# Mutating a minibinder against an EVE domain-containing protein

The target was an EVE domain-containing protein from Bullifex.

Target sequence: MDREAIEFIKEKESQIGAKIGWRTFSTWFGSNNGILREYGVFLCAFDDSLYFEDFERLPTFLGYPIQRKKKVEYVRYDRTIKASDIKAITLVRKRDAEKAIREKALNPLPKANKLISLFAKTVTQVELSSGELLYFELISIKEFEKIVKELKNGSI

Starting binder sequence: MNLSEYQIERLREYARRFVLISKDEKEIDEVFKALRRLKKGKATKEDERVLRSFIKKIEYIFRVEVV

The two are predicted to dock like this:
């Protein structure tokens, strides 16, 4: 594998303090604490935990940067969560999740029914034992559930 | 293919992000080699094909416009 890629993986593993295991991408992320990233997050598993971090996306037009009107410097959002702290995983409507994030809603959203799931965009709601709610736009909720179960079993 | 120095460096940044989410070591190797050759003005037709395919992939995955 390319030297630059190997070095970058090693840097990331050093930052995390663990070898990266299962990994994936979520195209969208939010939290009921008001964090919203309408772009991707890197998500991986290690030991008994999940780690994720966002990627800065600079606004562009026709491949060229657009000057930002706001002066706030980008600060990467990253988080480590023990699998044992995950209380529930639920597929919910993305529109409802967006509202919950804006309003910092305290209660988890109900499961999207089968009909809604066919016609509306959905996201994965992750409820932590603390009551915090995280929202991911994952490729496969089933794969995510399997990994979380494996992390819980391997950690106990 | 005719990319500015800025666009080449942006593409390299997305290649690093792609390393974190891809298991395809051959694709990663081809992309980084093609980028280095492109920066030096030595990209082959195959390198350009690799990069066009990669650009489409990352623009879809990361929801961005790179070029």
């Amino acid at each position: 594998m390319d030297r630059e890629a190997i070095e970058f993986i090693k840097e990331k593993e050093s930052q995390i303090g663990a070898k990266i295991g299962w990994r994936t991408f979520s195209t969208w992320f939010g939290s009921n604490n008001g964090i919203l990233r309408e772009y991707g997050v890197f998500l991986c598993a290690f030991d008994d935990s999940l780690y994720f971090e966002d990627f800065e996306r600079l606004p562009t037009f026709l491949g060229y940067p657009i000057q930002r009107k706001k002066k706030v410097e980008y600060v990467r959002y990253d988080r480590t969560i023990k699998a044992s702290d995950i209380k529930a995983i639920t597929l919910v409507r993305k529109r409802d999740a967006e509202k919950a994030i804006r309003e910092k809603a305290l209660n988890p959203l109900p499961k999207a029914n089968k009909l809604i799931s066919l016609f509306a965009k959905t996201v994965t709601q992750v409820e932590l034992s603390s009551g915090e709610l995280l929202y991911f736009e994952l490729i496969s909720i089933k794969e995510f559930e399997k990994i979380v179960k494996e992390l819980k079993n391997g950690s106990i | 293919m005719n990319l500015s120095e800025y666009q080449i460096e942006r593409l390299r940044e997305y290649a690093r992000r792609f390393v974190l989410i891809s298991k395809d070591e051959k694709e990663i190797d081809e992309v980084f080699k093609a980028l280095r050759r492109l920066k030096k003005g030595k990209a082959t037709k195959e390198d350009e094909r690799v990069l066009r395919s990669f650009i489409k992939k990352i623009e879809y995955i990361f929801r961005v416009e790179v070029v």

Every structure and binding outcome here came from computational prediction, not measurement.

## Step 1: V19->H

With V19->H, in the binder's first helix, predicted affinity fell sharply. Valine had rested against target A5 and I9, whereas the mutant could not be placed reliably. Histidine was probably too bulky or polar for this hydrophobic patch.

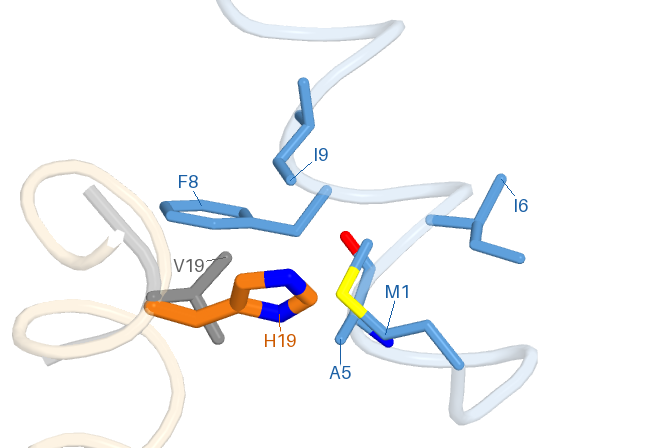
V19->H laid onto the parent's pose, with the old side chain gray, the new one orange and target M1, A5, I6, F8 and I9 blue. Here and below, any dashes link polar atoms that lie close in one sampled model; the description keeps to bonds found in a majority of the models.

## Step 2: I28->V

The second-helix mutation I28->V left predicted affinity about level. Isoleucine had lain against target M1, while the shorter valine only grazed target A5. Contacts gained and lost elsewhere may have balanced out, and the starting binder remained the parent sequence.

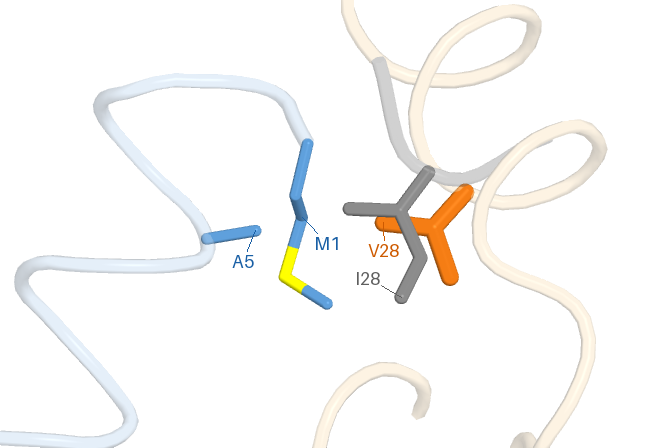
I28->V beside target M1 and A5.

## Step 3: L20->A

The modelled interface deteriorated with L20->A. This first-helix leucine had nestled against target F8, K12 and F42, its backbone hydrogen-bonding to target R23. Alanine kept only the F42 contact, suggesting that a methyl group was too small to fill this partly aromatic site.

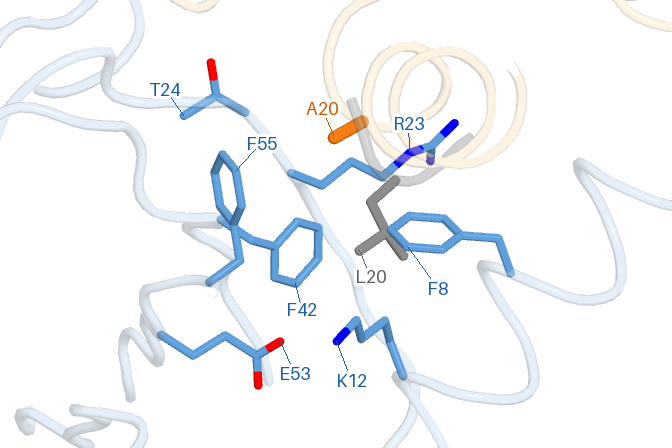
L20->A among target residues including F8, K12, R23 and F42.

## Step 4: L20->A/F32->M

The predicted effect of L20->A/F32->M was strongly negative. Binder F32, in the second helix, had covered target D2, E4 and A5, and no dependable binding pose remained. Since the pair fared worse than L20->A alone, exchanging the flat ring for flexible methionine probably removed a second support.

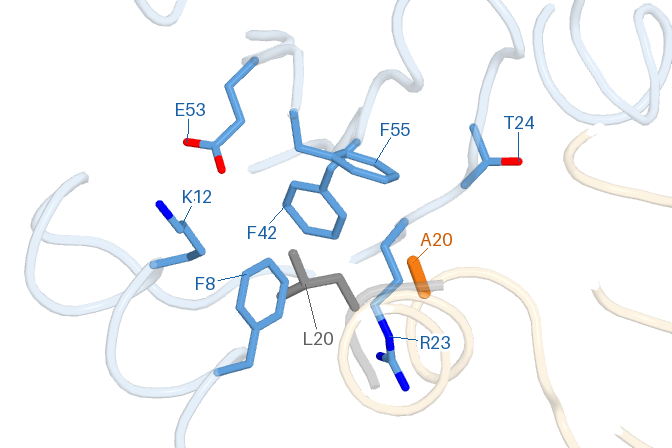
L20->A from this pair, with target F8, K12, F42 and their neighbours.

## Step 5: L20->S/K23->R

Predicted affinity fell with L20->S/K23->R, and the binder shifted. Small, polar serine only skimmed target R23, T24, F25 and F42. In the binder's following loop, lysine had brushed target R23, but arginine found no steady partner. Lost leucine packing was a plausible cause, although neither mutation was tested alone.

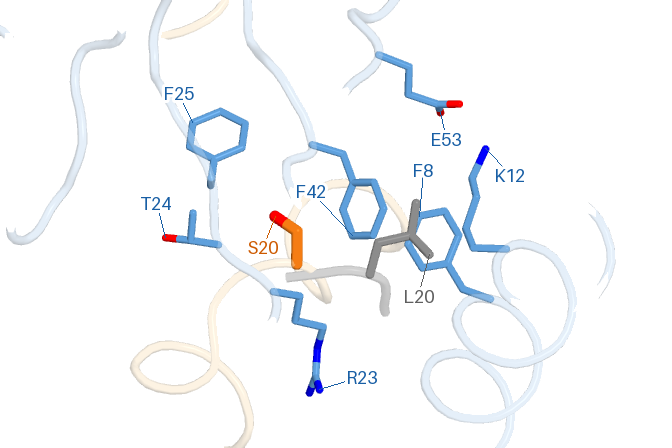
L20->S near target F8, K12, R23, T24, F25 and F42.

## Step 6: R17->W/R36->K

Together, R17->W/R36->K had a negative predicted effect. Binder R17, in the first helix, had touched target F55 and hydrogen-bonded to the E56 backbone; tryptophan lost that bond but spread across target K12, F42, E53 and F55. In the second helix, lysine kept neither of arginine's salt bridges to target D2 and E4. The wider packing apparently did not repay the lost polar contacts.

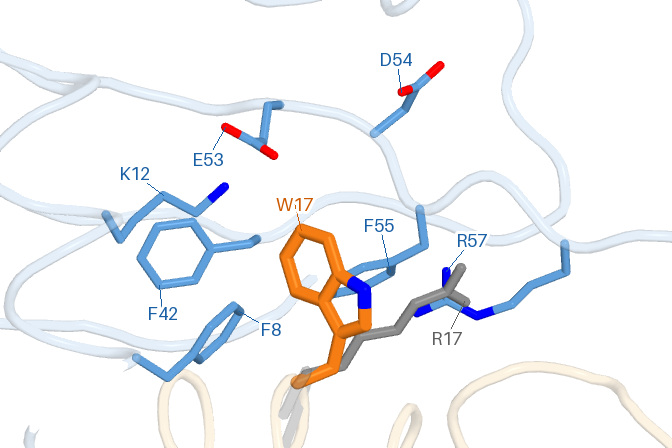
R17->W with target residues including K12, F42, E53 and F55.

## Step 7: K23->Y

With K23->Y, predicted affinity rose. Where the loop lysine had hardly reached target R23, tyrosine lay against it and hydrogen-bonded to its backbone. A neutral aromatic ring probably suited this arginine better than another positive charge did. This variant became the parent sequence.

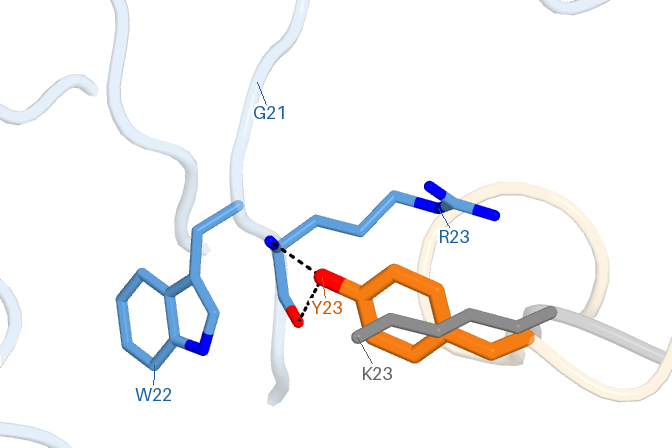
K23->Y beside target G21, W22 and R23.

## Step 8: I28->L

The modelled interface deteriorated after I28->L. Isoleucine's contact with target M1 disappeared, and leucine found no lasting replacement. Valine had given up that contact without evident cost, so the difference may have lain in shape: isoleucine and valine both branch nearer the backbone than leucine.

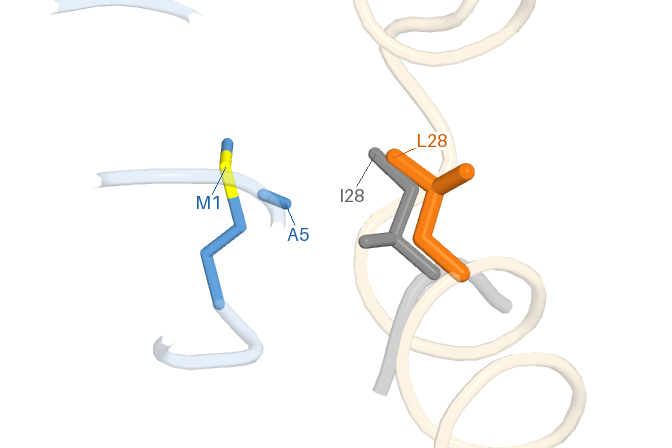
I28->L near target M1 and A5.

## Step 9: L20->Q/R36->Y

Predicted affinity fell steeply with L20->Q/R36->Y, and the binder had no reliable placement. Glutamine put a polar amide where leucine had met target F8, F42 and F55, while tyrosine removed the charge that had paired with target D2 and E4. Either change could have contributed.

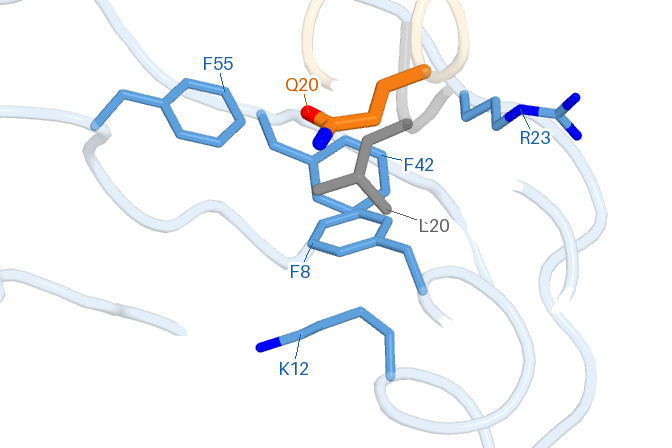
L20->Q with target F8, K12, R23, F42 and F55.

## Step 10: F32->Y

F32->Y had a large negative predicted effect. Phenylalanine had sat against target D2, E4 and A5; tyrosine only grazed D2. The pose shifted, separating binder R16 from target F8 and binder V19 from target I9. The added hydroxyl may have been difficult to accommodate in the original arrangement.

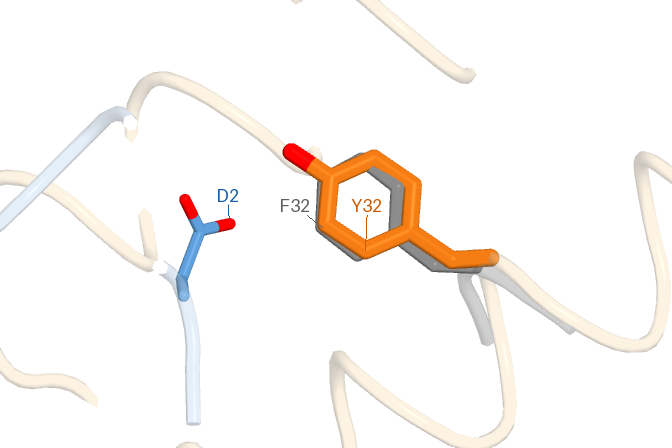
F32->Y near target D2, with the old binder laid onto the new pose.

## Step 11: E65->D

Predicted affinity hardly moved with E65->D, which was not kept. In the binder's C-terminal tail, both acids made only glancing contact with target T60, L62 and G63, so shortening the side chain seemingly disturbed little.

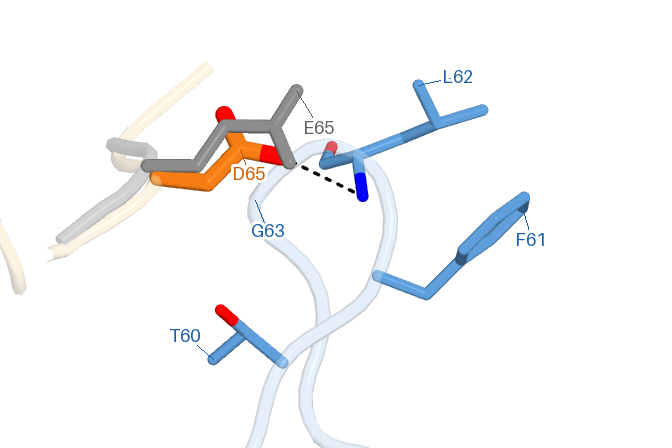
E65->D alongside target T60, F61, L62 and G63.

## Step 12: Q7->V/D29->H

Under Q7->V/D29->H, the modelled interface deteriorated. Binder position 7, in the first helix, switched from target Y64 to G63. In the second helix, D29 had touched target M1 and D2 and hydrogen-bonded to the D2 backbone; histidine made only a hydrogen bond to D2. Binder R36 also lost its salt bridge to target E4. These losses may have outweighed any relief from separating two negative charges.

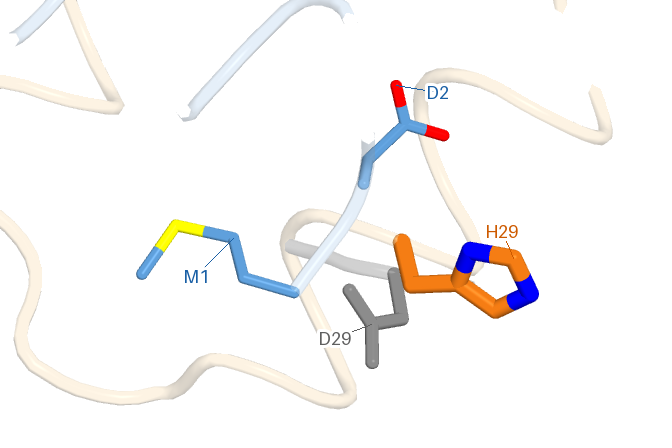
D29->H beside target M1 and D2.

## Step 13: V19->P

Predicted affinity fell with V19->P. Proline retained valine's contacts with target A5 and I9, adding M1 and a backbone hydrogen bond to target R23. However, binder L20 and R17 lost their hydrogen bonds to target R23 and E56, respectively. Lacking an amide hydrogen, proline may have distorted the helix.

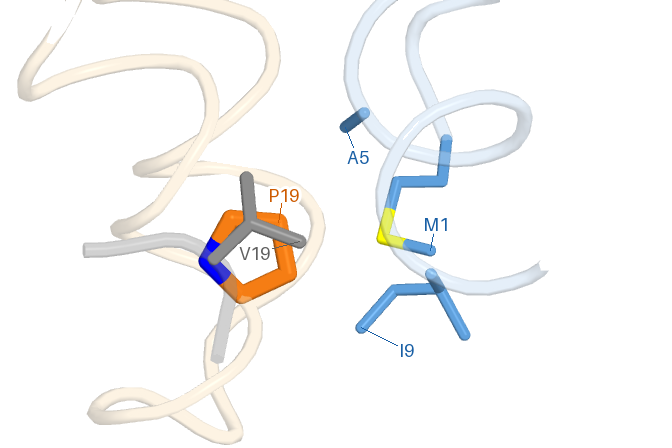
V19->P with target M1, A5 and I9.

## Step 14: E13->K/V19->A

The modelled interface improved with E13->K/V19->A, both in the first helix. Glutamate had lacked a steady partner, whereas lysine just reached target E56. Alanine touched target A5 and I9 more lightly than valine, and binder L20 now extended to I9. Better charge matching or more room for leucine could have helped, but neither mutation was isolated. Both joined Y23 in the parent sequence.

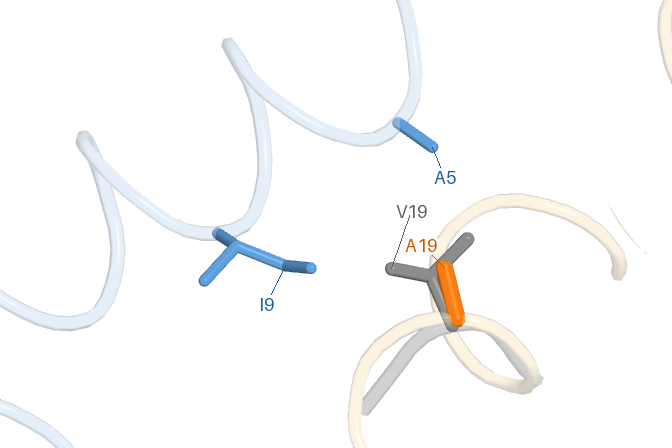
V19->A beside target A5 and I9.

## Step 15: I61->L

The predicted effect of I61->L, in the binder's third helix, was roughly neutral. Both isomers leaned on target F25, which appeared to accept either hydrophobic shape. The parent sequence kept isoleucine.

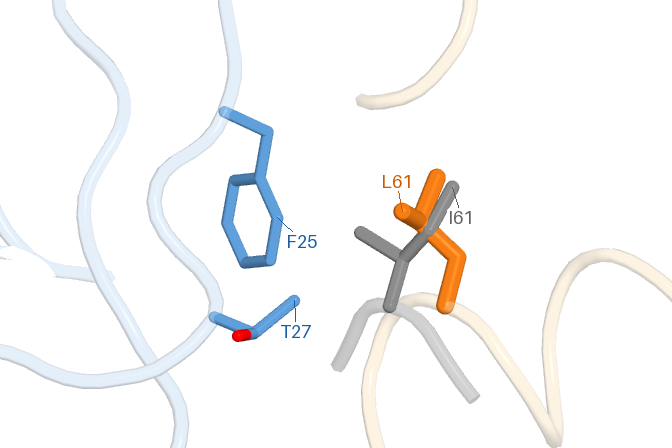
I61->L near target F25 and T27.

## Step 16: V67->L

V67->L left the modelled interface about as it was and was not adopted. The binder's terminal valine had only brushed target L62 and G63, and leucine made no persistent contact. Binder R10 gained packing against target L58, without evident benefit.

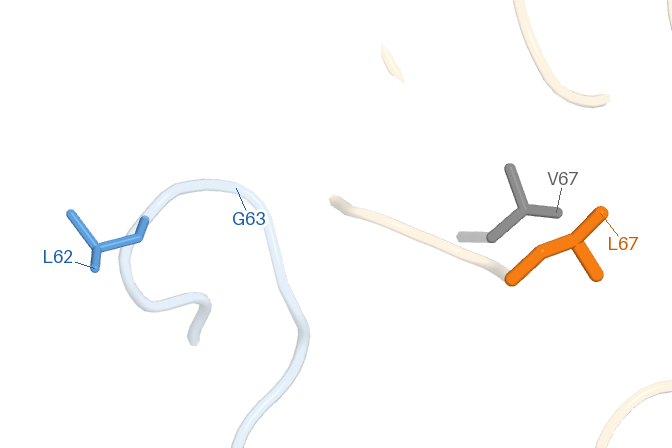
V67->L with target L62 and G63.

## Step 17: E65->Q

Predicted affinity held roughly steady with E65->Q. In this parent's model, glutamate lay against target L62 and made hydrogen bonds with target T60 and the L62 backbone. Glutamine touched target L62 and G63 and bonded to the G63 backbone instead. The charge seemed dispensable, but the parent sequence stayed unchanged.

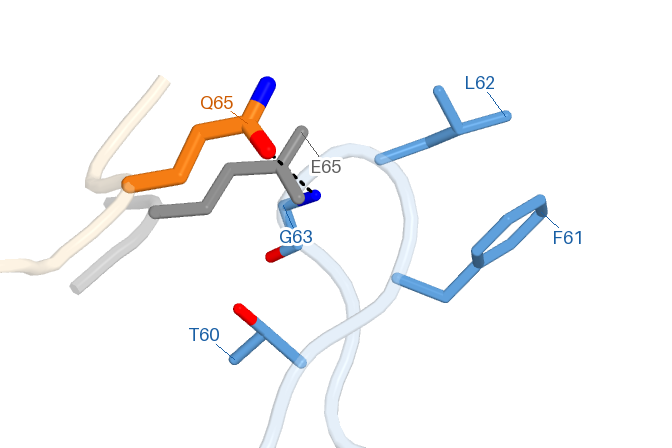
E65->Q alongside target T60, F61, L62 and G63.

## Step 18: R10->Q

R10->Q made little difference to predicted affinity and was not retained. This first-helix arginine had skimmed target L58, T60 and G63, and glutamine skimmed only L58, consistent with a peripheral position.

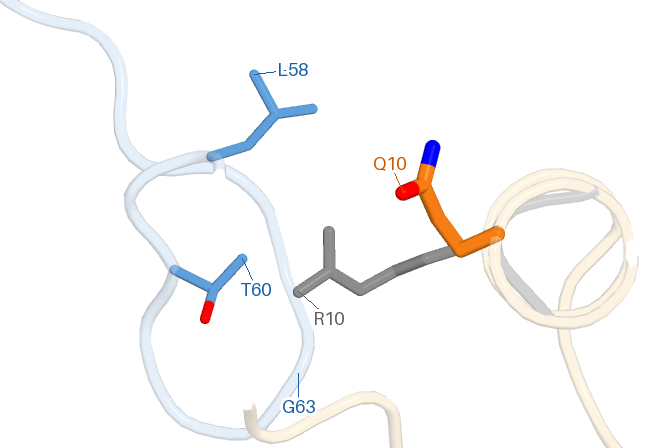
R10->Q near target L58, T60 and G63.

## The resulting binder and the target's preferences

The best design came from step 14 and carried E13->K/V19->A/K23->Y. Its interface was confidently modelled, and its predicted affinity stood far above that of the starting binder.

Final binder sequence: MNLSEYQIERLRKYARRFALISYDEKEIDEVFKALRRLKKGKATKEDERVLRSFIKKIEYIFRVEVV

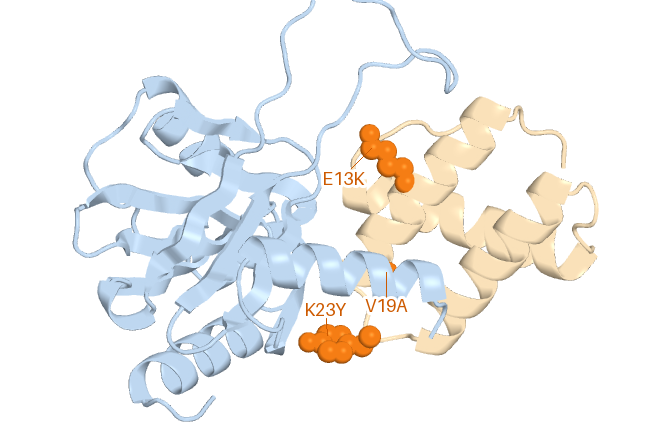
The whole final complex, with the target pale blue, the binder pale orange and the side chains changed from the start as orange spheres.

The predictions favored a hydrophobic centre, with binder L20 against target F8, I9, F42 and F55, and binder F32 over target D2, E4 and A5. Binder I21, I61 and F62 added nonpolar packing. Around them, binder R12, R16 and R36 paired with the target's acidic E4 and D2, while binder R17 and R63 hydrogen-bonded to target E56 and R57. Tyrosine was preferred to lysine at binder position 23, facing target R23, and a small alanine at binder position 19 was favored in combination with lysine at 13.

The binder changes to avoid, by these predictions, were small or polar residues at 20, histidine or proline at 19, leucine at 28 and tyrosine at 32. Replacing R17, D29 or R36 was also unfavorable, though each was tested only alongside another mutation. Positions 10, 61, 65 and 67 tolerated the substitutions tried, without a predicted gain.